Engineer: The target is the regulatory protein RecX from Actinomadura: MSSGGEAPGGEAPGGEALGGKSSGGETPGTKASGGVGAAGTEAAAREHCLRLLTSAPRTRAQLADALRRKSVPDDVADRVLDRLTAAGLIDDEAFAQAWVQSRHAGRGLAKRALAAELRRRGVADETVNDAVDALDPEQEEHTARALVDRKLRSTRGADPTKRMRRLVGMLARKGYSPALSYRLVKEALAEEGTDPESLPEPPPPAD

The starting nanobody, numbered sequentially rather than by an antibody scheme, is: EVQLVESGGGVVQPGGSLRLSCVASRITVSESLMAWYRQTPGNQRDWLATIYGNGFTRYADSVKGRFTVSRDNAKNTVYLQMNSLRPEDTALYYCRDVLGDYWGQGTLVTVSS

In silico complex, binder last:
């Protein structure tokens, strides 16, 4: 009974930011440090990129920064990154698409927060926009509602205005629009018996 | 010494499916950059799919949507599920530990009507 259930998951494991430190932190281990000629320098740079890529996908910008920290000349770095891109080991579009799916499913992030994370990782604006625009508004709303329902209990005991502000604030930090956030929270509180007329009005639409 | 052993190749009709396996020894596939390639006679090996240590996957355009790479860490095995096979998918298929530059012997897939 083969399931075929090893389809790409809706969530990439460990898609954390590289942070301030290179995830590998090591020079290419098996080659001598004597990359004196252009071919030796190129081979060492390639090996360094492959070590970083072993644990997780990286954006071109992330790998370029890592090579710059190793003092690889820009022309050598560009050749290495171009060859890795041609080989399919670097693909910022695939990175962005997977990031959106993983972080939305795992952390409930909405389009604005996802876009900010991708831009910090050096993904070009057009690629960022294409990736976040693939996120279905109905899926976004479903996730937002689940987040509210889960958080609702932890705000019990506060007055309804304070509950509303806390829940809307949580959604705002995850990148959800004010209009959606207010509507969903108002609905959730009404289901618990809160008079919707006693809650603050939504803010005006943002630009 | 690192060994990669592919299996699961065979003859299949167009539109059919096959699952290839790559059993690794002396490396841990979940801590490695594993990839699938294929080769037709007279040509270079073409990259098809990669699975990263964290489980993220990537695919060549020619196979995206039809092929799925996965792994079973307990069996130290990487899989390539191939669906909607076409005659141009006929090739010798290899798995590779990219960082260590180790290759398997290959398994033959023939798609013919």
């Amino acid at each position: 009974m083969s399931s075929g259930g090893e389809a790409p998951g809706g969530e990439a494991p460990g898609g954390e930011a590289l942070g301030g430190k290179s995830s590998g932190g090591e020079t290419p281990g098996t080659k001598a440090s004597g990359g004196v000629g252009a071919a030796g320098t190129e081979a060492a740079a390639r090996e360094h990129c492959l070590r970083l890529l072993t644990s997780a996908p990286r954006t071109r910008a992330q790998l370029a920064d890592a090579l710059r920290r190793k003092s690889v000349p820009d022309d050598v770095a560009d050749r290495v990154l171009d060859r890795l891109t041609a080989a399919g080991l670097i693909d910022d579009e695939a990175f962005a698409q997977a990031w959106v799916q993983s972080r939305h499913a795992g952390r409930g992030l909405a389009k604005r927060a996802l876009a900010a994370e991708l831009r910090r990782r050096g993904v070009a604006d057009e690629t960022v926009n294409d990736a976040v625009d693939a996120l279905d508004p109905e899926q976004e709303e479903h996730t937002a509602r689940a987040l509210v329902d889960r958080k609702l209990r932890s705000t019990r005991g506060a007055d309804p205005t304070k509950r509303m502000r806390r829940l809307v604030g949580m959604l705002a930090r995850k990148g959800y629009s004010p209009a959606l956030s207010y509507r969903l929270v108002k609905e959730a509180l009404a289901e618990e018996g809160t008079d919707p007329e006693s809650l603050p009005e939504p803010p005006p639409p943002a630009d | 010494e690192v060994q990669l052993v592919e299996s699961g190749g065979g003859v299949v009709q167009p539109g059919g499916s096959l699952r290839l396996s790559c059993v690794a020894s002396r490396i841990t596939v979940s801590e490695s950059l594993m990839a699938w390639y294929r080769q037709t006679p007279g040509n270079q090996r073409d990259w098809l799919a990669t699975i990263y240590g964290n489980g993220f996957t990537r695919y060549a355009d020619s196979v995206k949507g039809r092929f799925t790479v996965s792994r079973d860490n307990a069996k130290n095995t990487v899989y390539l599920q191939m669906n909607s096979l076409r005659p141009e998918d006929t090739a010798l298929y290899y798995c590779r530990d990219v960082l260590g530059d180790y290759w398997g012997q290959g398994t033959l897939v023939t798609v013919s009507s």

Analyst: All structures and binding outcomes here are predictions about the interface, untested by experiment.

Engineer: The first trial is L33Y in the binder's CDR1, where leucine rests against target L53 and T54. What happens?

Analyst: Predicted binding is reduced, so L33 stays. The variant has no reliable pose, but tyrosine may be too bulky for the space that leucine fills.

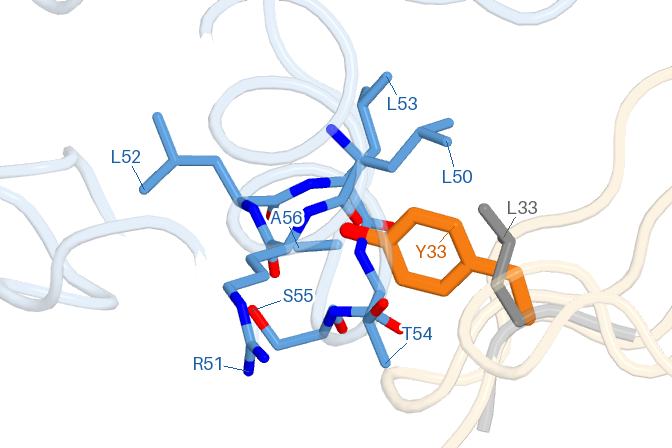
L33Y overlaid on the earlier pose near target L53 and T54, with the old side chain gray, the new one orange and target residues blue. Throughout, dashed lines are the polar contacts of just the one model drawn; the discussion ignores those that don't recur across predictions.

Engineer: What about V98P in CDR3? The valine touches target L50.

Analyst: Predicted binding is far stronger, making this the best design so far. The binder shifts, with P98 meeting target L89 and its backbone hydrogen bonding to target R46. Binder Y37 also gains a hydrogen bond to the backbone of target A87. Proline restricts the backbone, so it may hold CDR3 in a shape that suits this surface.

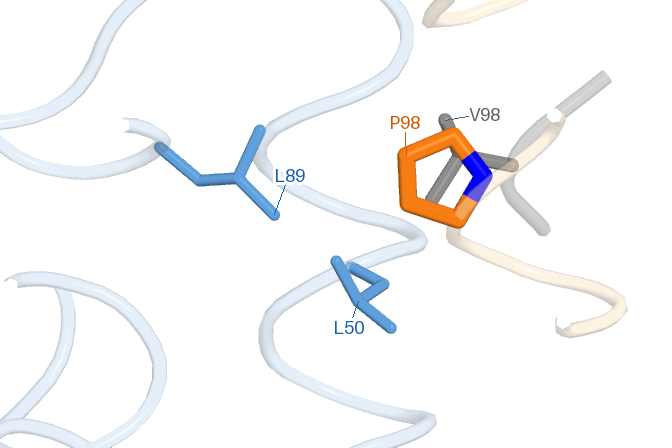
V98P beside target L50 and L89.

Engineer: F56A and R58N come together in CDR2. F56 touches target P57 and A98. R58 lies against target D91 and A94, forms a salt bridge with that aspartate and hydrogen bonds to the backbone of target G88.

Analyst: This is a better predicted binder, and both mutations carry forward. In the adjusted pose, A56 still reaches target P57 and N58 hydrogen bonds to target D91. Binder T50 gains contact with target L89, while binder N54 loses a hydrogen bond to the backbone of target A12. Smaller side chains may let CDR2 settle more comfortably, though neither mutation can be credited alone.

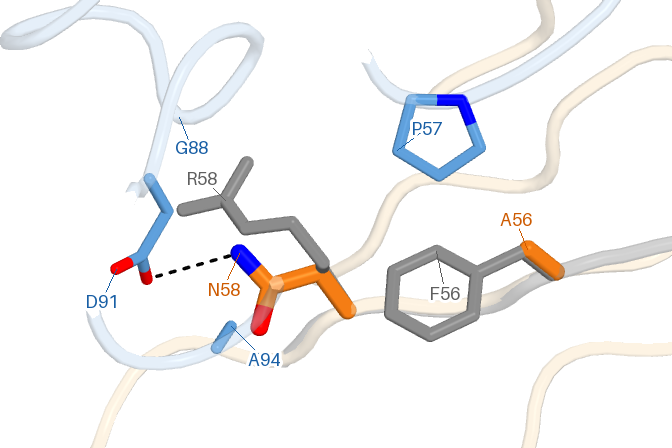
F56A and R58N near target P57, G88, D91 and A94, with the old binder overlaid on the new pose.

Engineer: How does D101V fare? That CDR3 aspartate has no lasting contact with the target.

Analyst: Predicted binding is weaker, so D101 remains. Valine makes no steady contact either, but the pose moves: binder L33 leaves target L89, and binder R96 moves away from the similarly charged target R46. These contacts don't clearly explain the loss. Aspartate may help to shape CDR3.

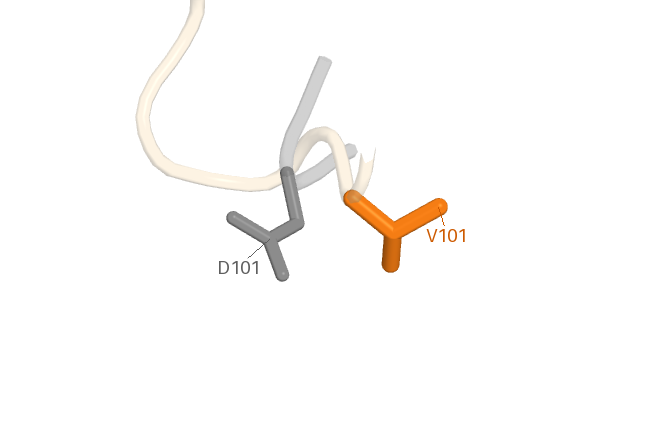
D101V, with the old binder overlaid on the new pose and no target residue close enough to draw.

Engineer: And P98I, replacing the binder proline that sits against target L89?

Analyst: Predicted binding is essentially unchanged, and proline is kept. Isoleucine reaches both L50 and L89 on the target. As the pose shifts, binder L33 trades target L89 for L53 and T54, and binder N58 gains a hydrogen bond to the backbone of target G88. Broader hydrophobic contact may offset the loss of proline's rigidity.

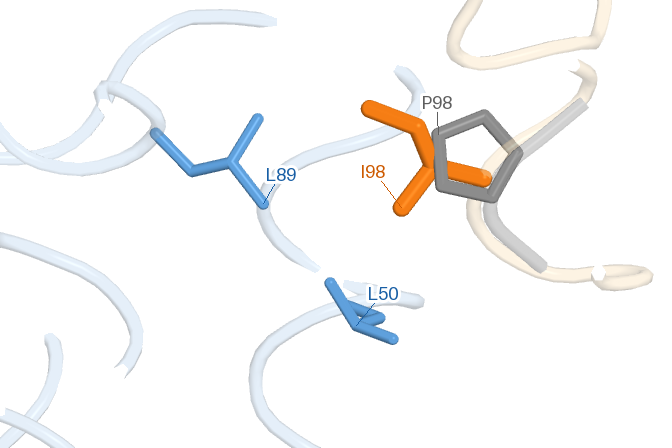
P98I beside target L50 and L89, with the old binder overlaid on the new pose.

Engineer: Next are E31N and N54Y. Binder E31 only grazes target T54. Binder N54 lies against target S55 and A56, sharing a backbone hydrogen bond with the serine.

Analyst: The pair gives a far poorer predicted binder and is dropped. No dependable pose emerges. N54 is more closely engaged, which makes its replacement the likelier cause, but this trial cannot separate the two.

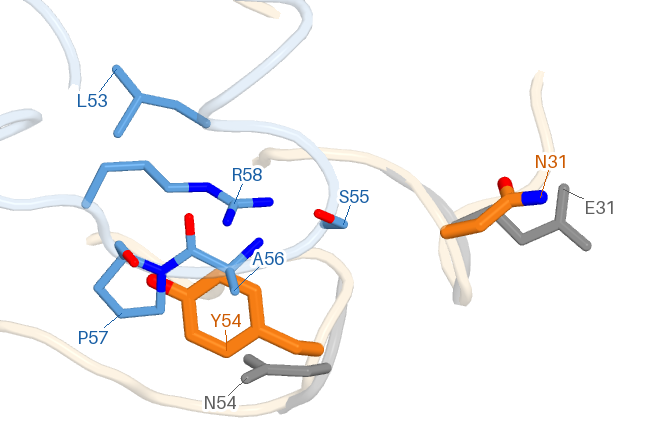
N54Y and E31N overlaid on the earlier pose near target S55, A56 and P57.

Engineer: What does T50N do? This CDR2 threonine contacts target L89.

Analyst: It reduces predicted binding, so T50 stays. The pose shifts, and asparagine hydrogen bonds to the backbone of target G88 instead of touching the leucine. Threonine's compact, branched shape may simply fit better. A new hydrogen bond need not be a gain, since polar groups give up water to form it.

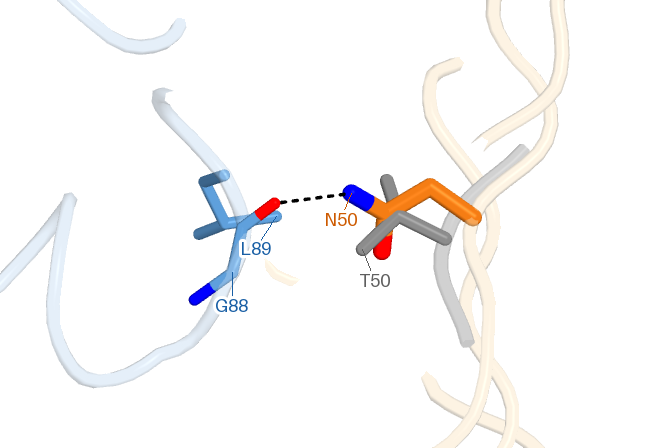
T50N beside target G88 and L89.

Engineer: Binder G53 forms a backbone-to-backbone hydrogen bond with target T54. What comes of G53H?

Analyst: Predicted binding is much weaker, and glycine is retained. Histidine keeps that bond and adds contact with target T54 and S55, while the binder moves and its L33 swaps target L89 for T54. This turn probably needs glycine's small size or backbone freedom more than it needs extra contact.

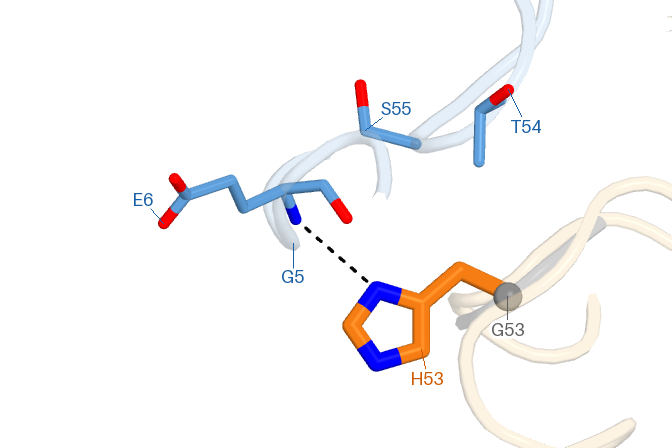
G53H near target G5, E6, T54 and S55, with the old binder overlaid on the new pose.

Engineer: Suppose N58R is combined with P98I. In the best design so far, N58 hydrogen bonds to target D91 and P98 touches target L89.

Analyst: Predicted binding is reduced, and neither is adopted. Arginine touches target A94 without recovering its salt bridge to D91. Isoleucine again meets target L50 and L89, with the same rearrangement of binder L33 as in its own trial. Since P98I alone makes little difference, suspicion falls on arginine and the lost bond to target D91.

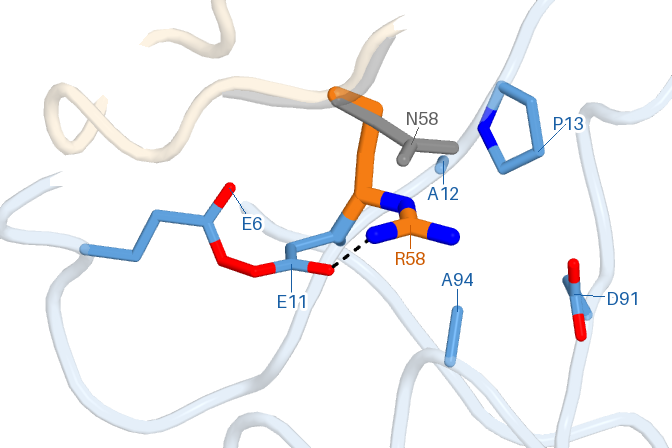
N58R near target D91 and A94, with the old binder overlaid on the new pose.

Engineer: What about N54Y alone, at the binder asparagine that bonds to the backbone of target S55 and touches S55 and A56?

Analyst: Predicted binding is greatly reduced, so N54 stays. The variant cannot be placed with confidence, and this mutation is enough to account for the earlier loss alongside E31N. A large ring may disrupt the turn that pairs with the target's backbone.

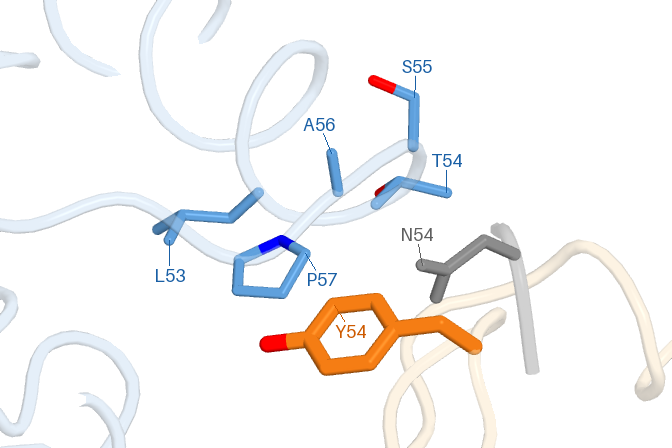
N54Y beside target residues L53 through P57.

Engineer: Then comes Y52D. This CDR2 tyrosine lies against target L53, A56 and P57, and hydrogen bonds to the backbone of target L89.

Analyst: That makes a much poorer predicted binder, and it is set aside. There is no trustworthy pose to inspect. Aspartate presumably removes the ring's broad contact and puts a charge against a largely nonpolar patch.

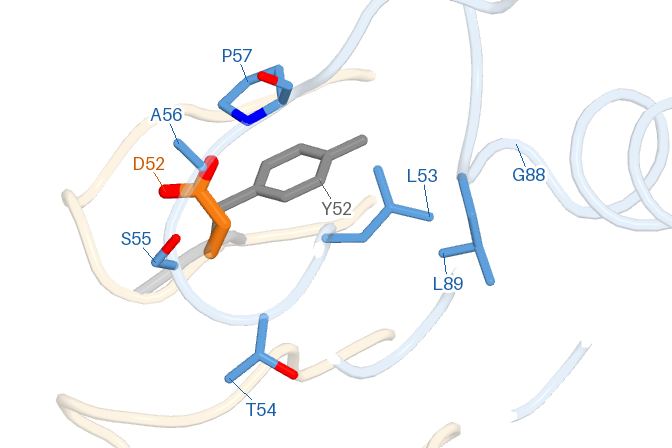
Y52D overlaid on the earlier pose near target L53, A56, P57 and L89.

Engineer: How about P98R, again at the binder proline next to target L89?

Analyst: Predicted binding is far weaker, so proline remains. Arginine still touches that leucine, and in the shifted pose binder L33 gains target L53 and T54. However, binder T50 loses target L89, binder L99 loses target L50, and binder N58 switches its hydrogen bond from target D91 to the G88 backbone. A long, charged side chain seems ill suited to a site that accepts nonpolar proline or isoleucine.

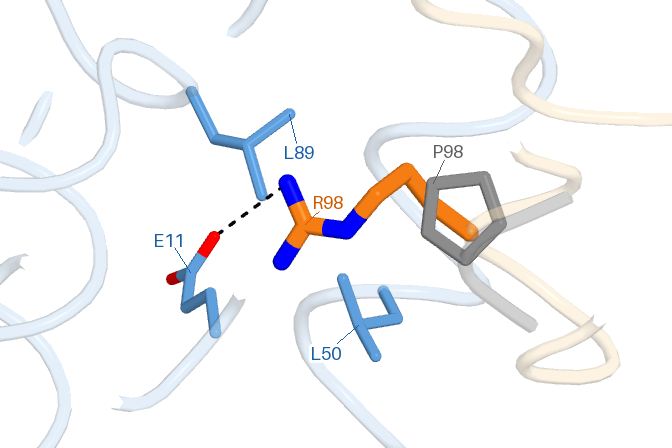
P98R near target E11, L50 and L89, with the old binder overlaid on the new pose.

Engineer: Y52I replaces the binder tyrosine that covers target L53, A56 and P57 and bonds to the L89 backbone. What follows?

Analyst: Predicted binding is sharply reduced, and Y52 is kept. Again no reliable pose is found. Hydrophobicity alone appears insufficient, perhaps because branched isoleucine lacks the reach and flat face of a ring.

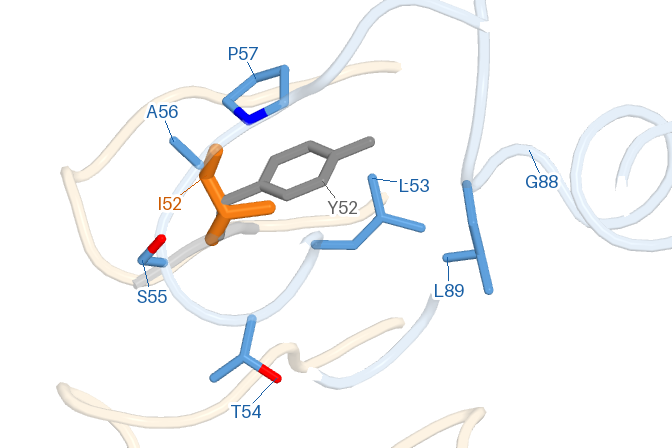
Y52I overlaid on the earlier pose near target L53, A56, P57 and L89.

Engineer: And S32R with Y52F? Binder S32 just brushes target T54, while Y52 has those same ring contacts and its hydrogen bond.

Analyst: Predicted binding is about the same, so the best design so far stands. R32 also only brushes target T54. F52 keeps the ring contacts but lacks the bond to target L89, and as the pose shifts binder N58 loses its bond to target D91. The ring seems to matter more than the hydroxyl, although compensation by S32R cannot be excluded.

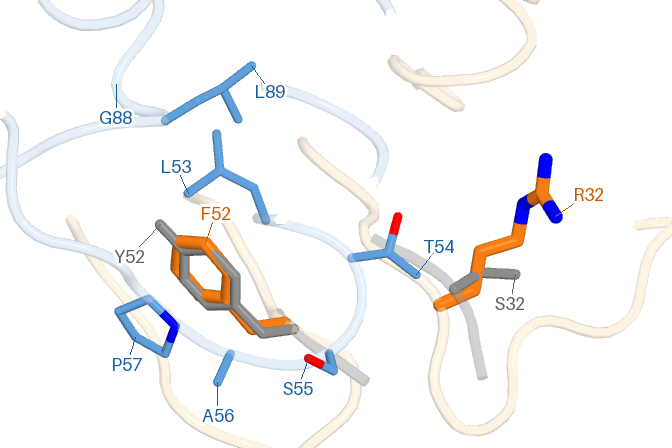
Y52F and S32R near target L53, T54, A56, P57 and L89.

Engineer: What happens with E31G in CDR1, where glutamate makes only glancing contact with target T54?

Analyst: Predicted binding is improved, and the mutation is kept. Glycine hardly touches the target either, but the pose adjusts so that binder L33 adds target L53 and T54, while binder T50 loses contact with target L89. The benefit is probably indirect, with a more flexible CDR1 letting L33 settle in.

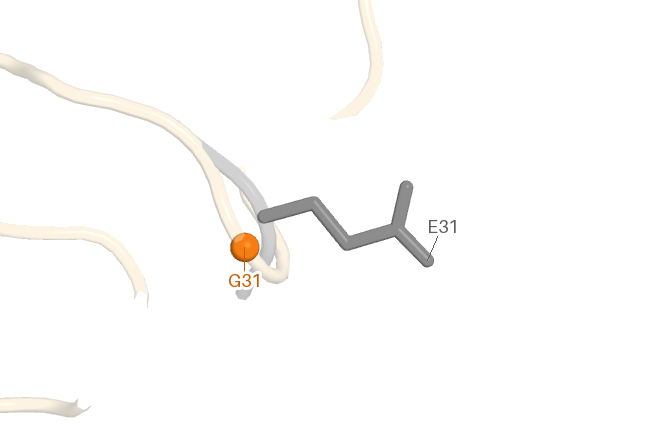
E31G, with no target residue close enough to draw.

Engineer: Which design is best overall?

Analyst: The one carrying E31G, F56A, R58N and V98P. It is a far better predicted binder than the start, with a confidently modelled interface. Its sequence is: EVQLVESGGGVVQPGGSLRLSCVASRITVSGSLMAWYRQTPGNQRDWLATIYGNGATNYADSVKGRFTVSRDNAKNTVYLQMNSLRPEDTALYYCRDPLGDYWGQGTLVTVSS

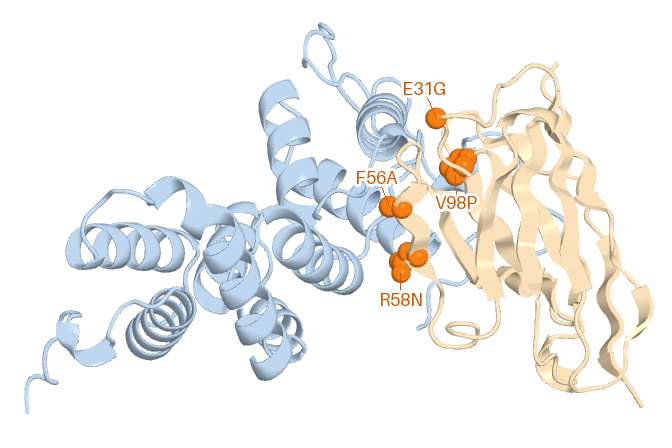
The final complex, with the target pale blue, the binder pale orange and side chains that differ from the start as orange spheres.

Engineer: So what does this target want from a binder?

Analyst: The predictions favor an aromatic ring at binder position 52, against target L53, A56 and P57, followed by G53 and N54 pairing with the backbone of target T54 and S55. They also favor nonpolar cover for the target's leucines: binder L33 on L53 and L89, proline or isoleucine at 98 on L89, and binder L99 on L50.

Around that core, binder Y37, W47 and T50 engage the target's A87 and G88. The short pair of binder A56 and N58 is preferred near target P57 and D91. Glycine at binder position 31 and aspartate at 101 are favored despite having little or no direct contact.

The predictions argue against bulky rings at binder positions 33, 53 and 54, losing the ring at 52, asparagine at 50, and arginine at 98 and probably 58.